The site on this MoaD/ThiS family protein, from a Candidatus Bathyarchaeota archaeon, posed a problem of mixed chemistry. A strand and a neighboring helix presented hydrophobic side chains among acidic and basic ones, so a binder had to cover nonpolar surface while accommodating charges of both signs. The binder was a nanobody of 118 residues, numbered sequentially along its chain rather than by an antibody convention. All structures and effects here came from a structure prediction model, and real binding may differ.

Target: MRVKVRMLGVLKKILGKDELFFDLDVSGELRLRNIIERILAEDVSLKDILLDPDLKDPRPNTIVLINGKEIGLLGGLDAIVRDGDEIILIPVVHGG

Starting nanobody: QVQLVQSGGGLVQAGGSLRLSCAASVRIESNYIIGWYRQAPGKQRELVADIDNLGLKIYADSGKGRFTISRDNAKNTVYLQMNRLKPEDTAVYYCHAKDMEDHSLDAWGQGTQVTVSS

Here is the predicted structure of the unmutated complex.
Amino acid sequence: MRVKVRMLGVLKKILGKDELFFDLDVSGELRLRNIIERILAEDVSLKDILLDPDLKDPRPNTIVLINGKEIGLLGGLDAIVRDGDEIILIPVVHGG
Amino acid sequence: QVQLVQSGGGLVQAGGSLRLSCAASVRIESNYIIGWYRQAPGKQRELVADIDNLGLKIYADSGKGRFTISRDNAKNTVYLQMNRLKPEDTAVYYCHAKDMEDHSLDAWGQGTQVTVSS
């Protein structure tokens, strides 16, 4: 299973990358939360940018799309990620 | 405290292959992310690839399709197979381990030079 993640705005700046590729050799269910947890593990400074600190969920601070659809339509953090999916992370810009 | 011992690396002509090894002092099937970063002269250290305890791998774009990360739990070792090497891959490669539950608990290997001649 292969999945591409694109990071925009401040997320791209902090990670120094605009794309990451996730690969899982064994059969299994990959959920969006697994992807988010691995991205946060790459750089701890992303936690307060990517997630709402109270909800522990990206949606208040980050628009998350799977193949162009917002994850609220797909089960949020429990959304199933499939082979060939593209995930886009778009941080919300607060008028500042 | 995690300790990482690297082996592999060296000088190779463009198009060649190298295999990097990273032996860990902790069981690699526990709750750790282990992988490689690289740093070329004048550049920041950047992720190359890593693998977690569930076998979920991340590859940066620069080595995608040419580099493969794997692990051997019996040898407590993570490998980076680098194929079709390019001069742009020349860098010091560092093994890195990070605890999934406490991201402040991390360790770096000693580094190994990879040099790809044209």
């Amino acid at each position: 299973m292969r999945v591409k993640v694109r990071m925009l705005g401040v997320l791209k700046k902090i990670l120094g990358k605009d794309e990451l590729f996730f690969d899982l050799d064994v059969s299994g269910e990959l959920r969006l939360r697994n992807i988010i947890e691995r991205i946060l593990a790459e750089d701890v400074s992303l936690k307060d940018i990517l997630l709402d600190p109270d909800l522990k969920d990206p949606r208040p601070n980050t628009i998350v799309l799977i193949n162009g659809k917002e994850i609220g339509l797909l089960g949020g953090l429990d959304a199933i990620v499939r082979d060939g999916d593209e995930i886009i992370l778009i941080p919300v810009v607060h008028g500042g | 405290q995690v300790q990482l011992v690297q082996s592999g690396g060296g000088l190779v002509q463009a198009g060649g292959s190298l295999r990097l090894s990273c032996a860990a002092s902790v069981r690699i099937e526990s709750n750790y992310i282990i992988g490689w970063y690289r740093q070329a002269p004048g550049k920041q250290r950047e992720l190359v690839a890593d693998i977690d305890n569930l076998g979920l791998k991340i590859y940066a774009d620069s080595g995608k399709g040419r580099f493969t990360i794997s692990r051997d739990n019996a040898k407590n070792t993570v490998y980076l197979q680098m194929n079709r090497l390019k001069p742009e891959d020349t860098a010091v490669y560092y093994c890195h381990a990070k605890d999934m539950e406490d991201h402040s608990l991390d360790a770096w290997g000693q580094g190994t030079q990879v040099t790809v001649s044209s």

In the starting model, the nanobody's CDR2 ran alongside the target strand, making backbone hydrogen bonds to target F21 and D23. Binder D50 and D52 formed salt bridges with R38 on the target helix, and CDR3 reached target A41. Each mutant was compared with the working design, the best obtained up to that point.

Y59L, in CDR2, was predicted to be harmless. The tyrosine had rested against target D23 and made a backbone hydrogen bond with target F21, whereas leucine only grazed those residues. The aromatic ring therefore seemed dispensable, but leucine offered no advantage and was not adopted.

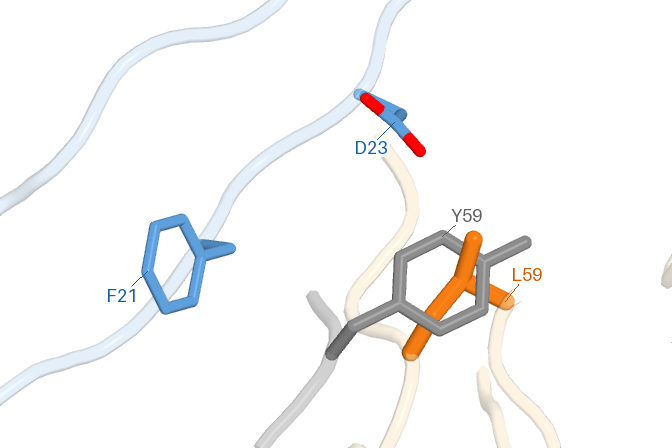
Y59L beside target F21 and D23, with the old side chain in gray, the new one in orange and target residues in blue. Only one of the repeated predictions is pictured each time, with dashes for its possible hydrogen bonds; a bond that most other predictions lack is treated as absent in the text.

With I33M, in CDR1, predicted binding was weaker. Isoleucine had leaned on target R38, and the methionine mutant could not be placed reliably on the target. A compact, branched side chain may have supported the arginine better than a long, flexible one.

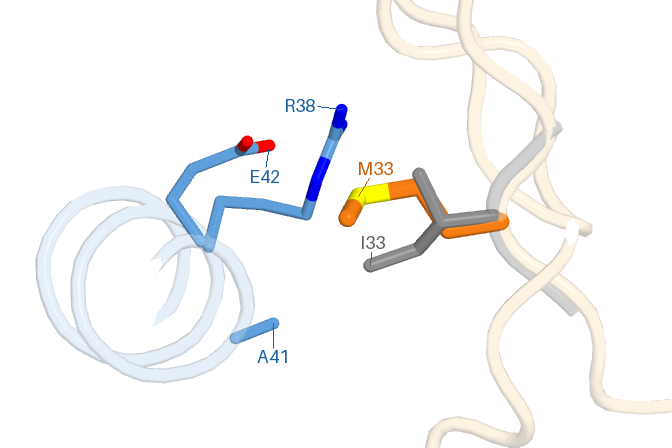
I33M laid onto the working design's pose, near target R38, A41 and E42.

I28L, also in CDR1, left predicted affinity about the same. Neither isomer made lasting contact with the target, consistent with a position outside the interface. The working design kept isoleucine.

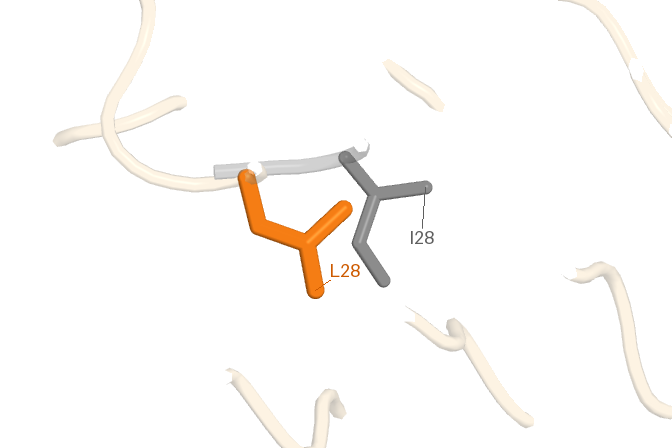
I28L, with no target residue close enough to be drawn.

I33F was predicted to be harmful. In place of the isoleucine's contact with target R38, no dependable arrangement of the complex emerged. An aromatic ring can stack against arginine, but both phenylalanine and methionine had fared worse here, suggesting that shape mattered as well as hydrophobicity.

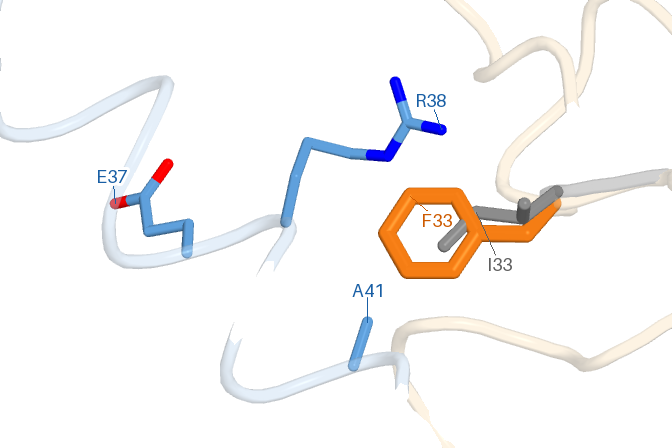
I33F superimposed on the working design's pose, near target E37, R38 and A41.

K57M, in CDR2, was predicted to stabilize the complex. Lysine had formed a salt bridge with target D25. Methionine gave that up, kept the backbone hydrogen bond to target D23, and lay along target D23, L24 and D25. Binder L56 also gained contact with target I35. In this setting, the broader packing apparently outweighed the lost charge pair. This mutant became the working design.

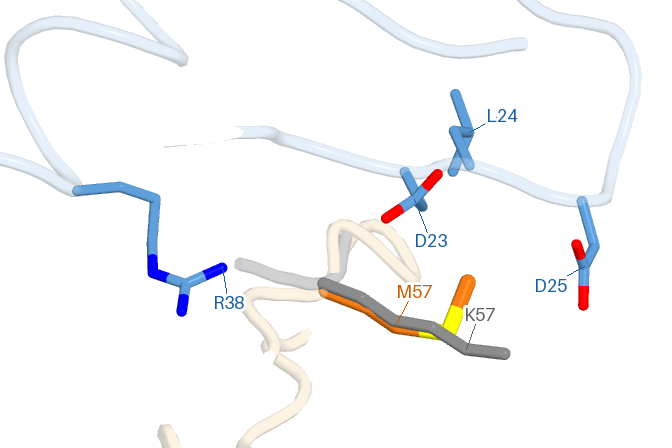
K57M with target D23, L24, D25 and R38.

M57R, at the same position, brought a predicted loss. Arginine restored the salt bridge to target D25 and kept the backbone bond to target D23, but no longer rested on target L24. Binder I58 gained contact with target L20 and E42, and binder Y59 regained its backbone bond to target F21. Meanwhile, binder L54 and L56 lost touch with target N34 and I35, respectively. CDR2 seemed to have shifted its contacts unfavorably, and methionine stayed.

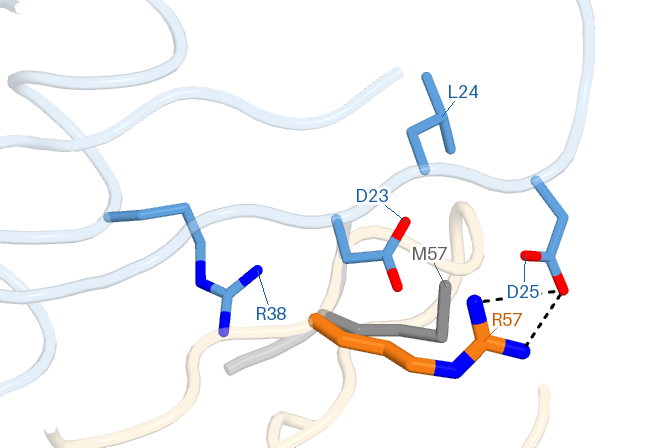
M57R with target D23, L24, D25 and R38.

Pairing N31T in CDR1 with M57R gave lower predicted affinity. Binder position 31 had no persistent target contact as either asparagine or threonine. Arginine again traded contact with target L24 for a salt bridge to target D25, with the same changes along CDR2, and binder H103 also came away from target A41. The threonine did not compensate, and neither mutation was kept.

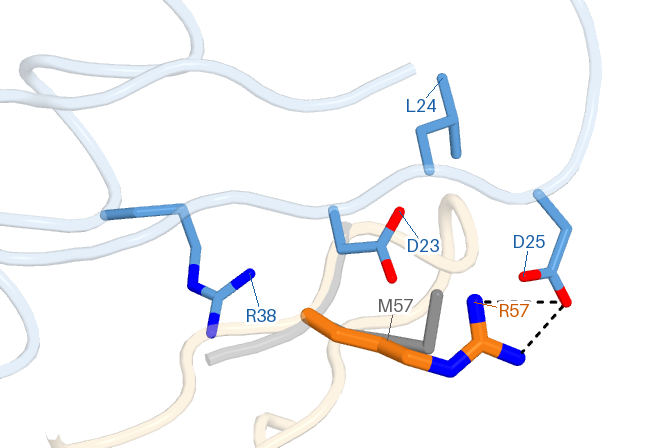
M57R in the mutant also carrying N31T, with target D23, L24, D25 and R38.

D50R and L56H together, both in CDR2, were predicted to destabilize the complex severely. Binder D50 had paired with target R38, though it sat close to the like charge of target E42. Binder L56 had nestled among target F22, L30, I35 and R38. The mutant yielded no trustworthy binding geometry. Placing a positive charge beside R38 and a polar ring in a largely hydrophobic pocket could each have contributed.

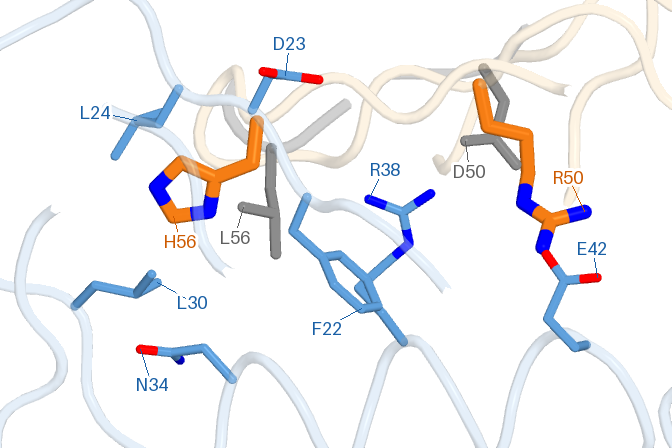
L56H and D50R laid onto the working design's pose, near target F22, L30, R38 and E42.

For the CDR2 pair D52Q and L56Y, predicted binding was much weaker. Glutamine removed the charge that binder D52 had offered target R38, while tyrosine put a larger ring where leucine had fitted among target F22, L30 and I35. The model could not settle on an interface, so lost attraction and crowding remained possible, unseparated causes.

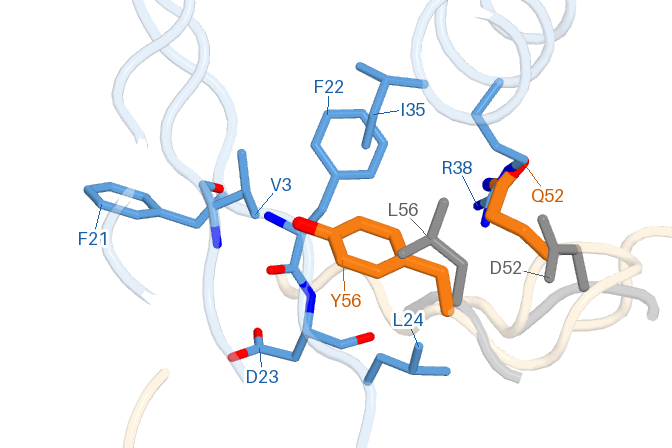
L56Y and D52Q superimposed on the working design's pose, near target F22, L24, I35 and R38.

L54I with I58M, both in CDR2, produced a predicted gain. Binder position 54 touched target N34 before and after. At binder position 58, isoleucine had contacted target F22 and R38, while methionine contacted F22 and E42. Its flexible chain may have fitted better between strand and helix, although neither mutation was tested alone. Both joined M57 in the working design.

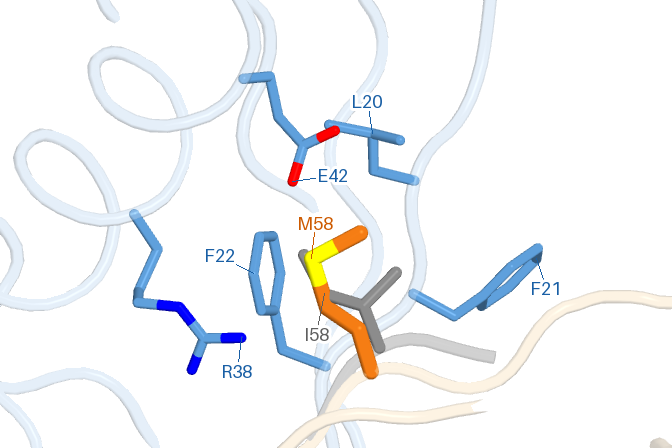
I58M with target L20, F21, F22, R38 and E42.

The CDR2 combination D50Y, L56F and Y59D was predicted to be very harmful. It removed the salt bridge from binder D50 to target R38, enlarged the side chain facing target F22, L30 and I35, and put an acid where tyrosine had touched target D23. No reliable complex was obtained. Lost attraction, crowding and charge repulsion were all plausible explanations.

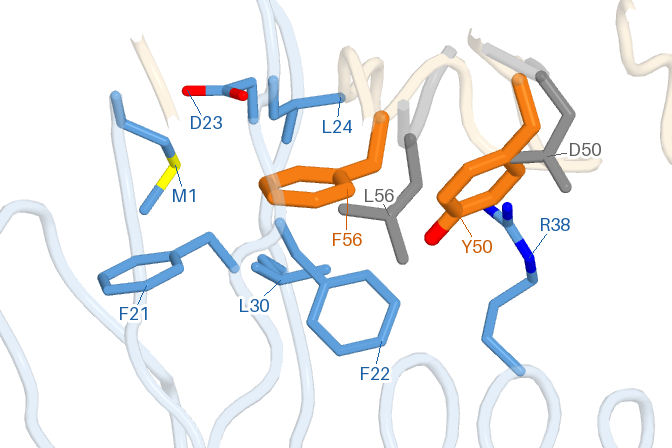
L56F and D50Y laid onto the working design's pose, near target F22, L24, L30 and R38.

Predicted affinity was far lower with L56G in CDR2 and H103L in CDR3. Glycine kept the backbone hydrogen bond to target R38 but had no side chain to meet target F22, L30 and I35. Leucine retained the histidine's contacts with target L40 and A41 and added V44. The nanobody shifted: the backbone bond of binder M57 moved from target D23 to D25, and binder I33 left target R38. The emptied pocket was the likelier cause, suggesting that leucine helped hold the strand pairing in register.

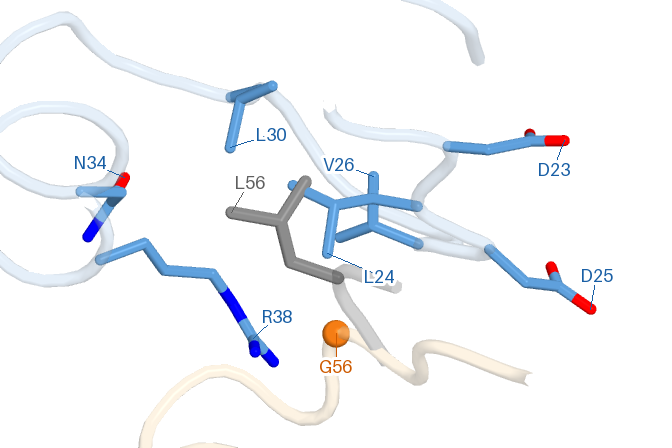
L56G with target D23, L24, D25, L30, N34 and R38.

L56Q with H103V, at the same two positions, gave a large predicted loss. Glutamine brought a polar amide to the hydrophobic site around target F22, L30 and I35, and valine shortened the side chain that had met target L40 and A41. The mutant's placement was too uncertain to read new contacts. Burying an amide without partners may have been costly, though the valine could have contributed.

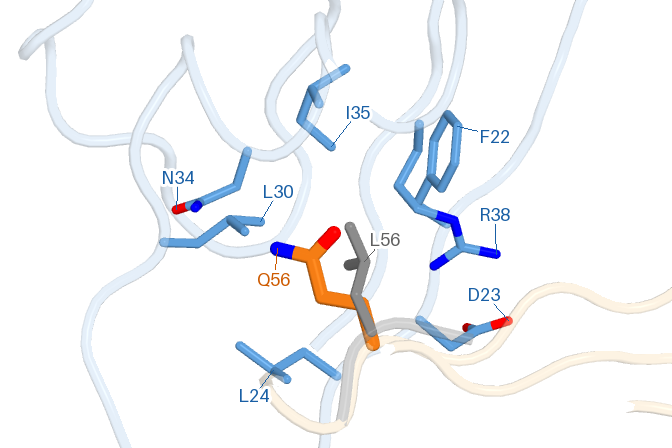
L56Q superimposed on the working design's pose, near target F22, L30, I35 and R38.

L56I and Y59H, both in CDR2, were together predicted to destabilize the complex. Isoleucine kept the backbone bond to target R38 and the contacts with target F22 and L30, but touched N34 and R38 instead of I35. Histidine stayed against target D23 and added a hydrogen bond to it. Since binder position 59 had tolerated leucine earlier, the changed branching at 56 was the more likely cause.

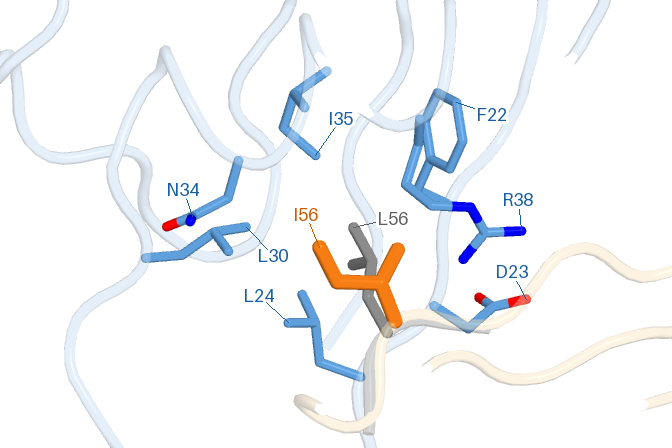
L56I with target F22, L30, N34, I35 and R38.

I28L and N31T in CDR1, combined with M57R in CDR2, were predicted to be helpful. Neither CDR1 position made lasting target contact before or after. Arginine gave up methionine's contact with target L24, kept the backbone bond to target D23, and now formed salt bridges with both D23 and D25. Binder L56 picked up target L24, Y37 gained a hydrogen bond to target E42, and D50 a backbone bond to target R38. Contacts from binder I54 to target N34 and from L56 to target I35 were lost.

M57R had been unfavorable before, even with N31T, but it now had I54, M58 and L28 for company. That background may have let it engage both aspartates, although no mutation could be credited individually. All three entered the working design.

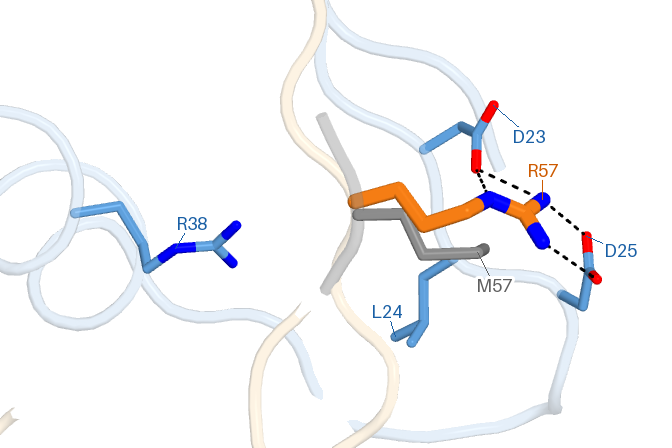
M57R in the mutant also carrying I28L and N31T, with target D23, L24, D25 and R38.

M58R, in CDR2, made predicted binding much weaker. Methionine had by then been lying among target L20, F22, R38 and E42. Arginine formed a salt bridge with E42 but lost that packing and brought its charge close to R38. The hydrogen bonds from binder Y37 to target E42 and from binder D50 to target R38 also disappeared. The new ion pair apparently could not repay the repulsion and lost nonpolar contact.

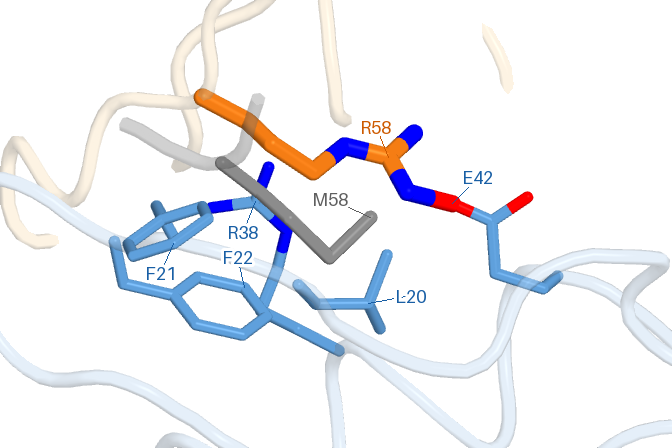
M58R with target L20, F21, F22, R38 and E42.

The CDR2 mutant carrying L56I and R57K showed a steep predicted loss. Isoleucine still touched target L30 and N34 but lost leucine's contacts with F22 and L24. Lysine kept the salt bridge to target D25 but not to D23, and binder D50 lost its backbone bond to target R38. These conservative changes seemed to erode hydrophobic and ionic contacts together.

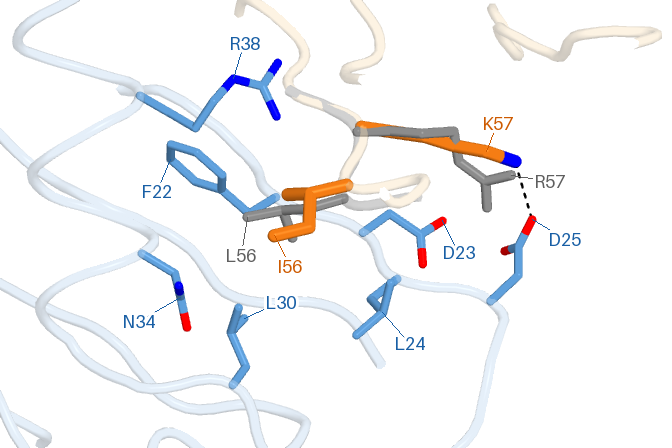
L56I and R57K with target F22, D23, L24, D25, L30, N34 and R38.

I54Y, L56E and Y59R, all in CDR2, were predicted to destabilize the complex greatly. Binder I54 had only brushed target L24 and N34, L56 had sat among target F22, L24, L30 and N34, and Y59 had made its backbone bond to target F21. No credible binding mode was found for the mutant. A carboxylate in the leucine's pocket was a plausible cause, though the other mutations could have added to it.

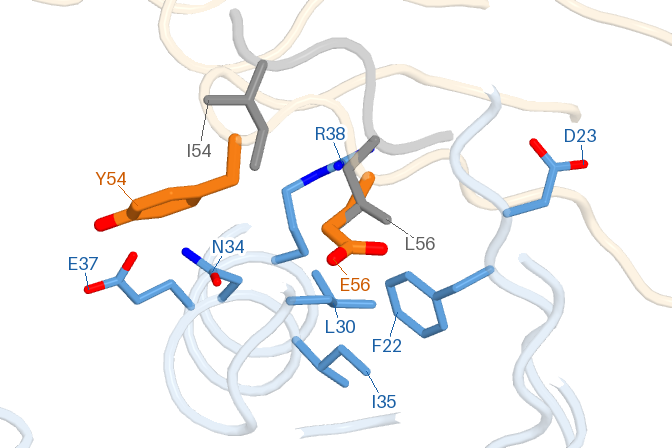
L56E and I54Y laid onto the working design's pose, near target F22, L30, N34 and R38.

The best design overall carried I28L, N31T, L54I, K57R and I58M relative to the start. Its predicted binding was far stronger than the starting nanobody's, and its interface was modelled with confidence.

Final nanobody: QVQLVQSGGGLVQAGGSLRLSCAASVRLESTYIIGWYRQAPGKQRELVADIDNIGLRMYADSGKGRFTISRDNAKNTVYLQMNRLKPEDTAVYYCHAKDMEDHSLDAWGQGTQVTVSS

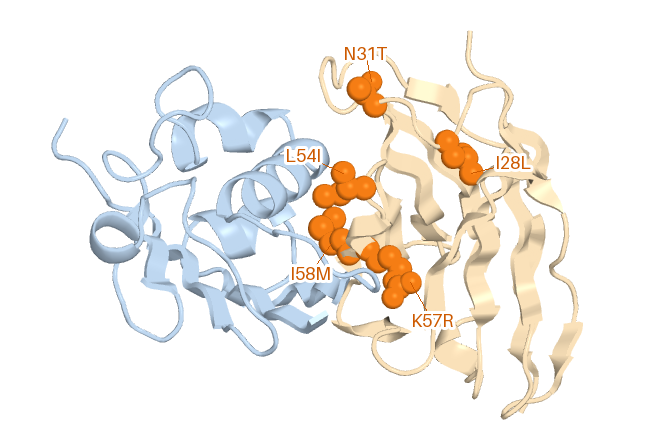
The final complex, with the target in pale blue, the binder in pale orange and side chains that differ from the start as orange spheres.

The predictions favored a binder whose CDR2 paired with the target backbone at F21 and D23 and placed nonpolar side chains between strand and helix. Leucine was preferred at binder position 56, against target F22, L24 and L30. Every mutant that replaced it fared worse, although each carried other mutations too. Methionine suited binder position 58, beside target L20 and F22. At binder position 57, methionine was favored at first, and arginine in the later background where it reached both target D23 and D25.

Around target R38, the favored designs kept isoleucine at binder position 33 and aspartates at 50 and 52, though the aspartates were never changed alone. Binder Y37, K98 and H103 met the helix at target A41 and E42, and binder E46 paired with target K17. Binder positions 28 and 59 each tolerated leucine. The predictions argued against methionine or phenylalanine at 33, positive charge at 58 beside target R38, and changes in size, branching or polarity at 56. An added salt bridge was not favored in itself, particularly when it came at the expense of nonpolar packing.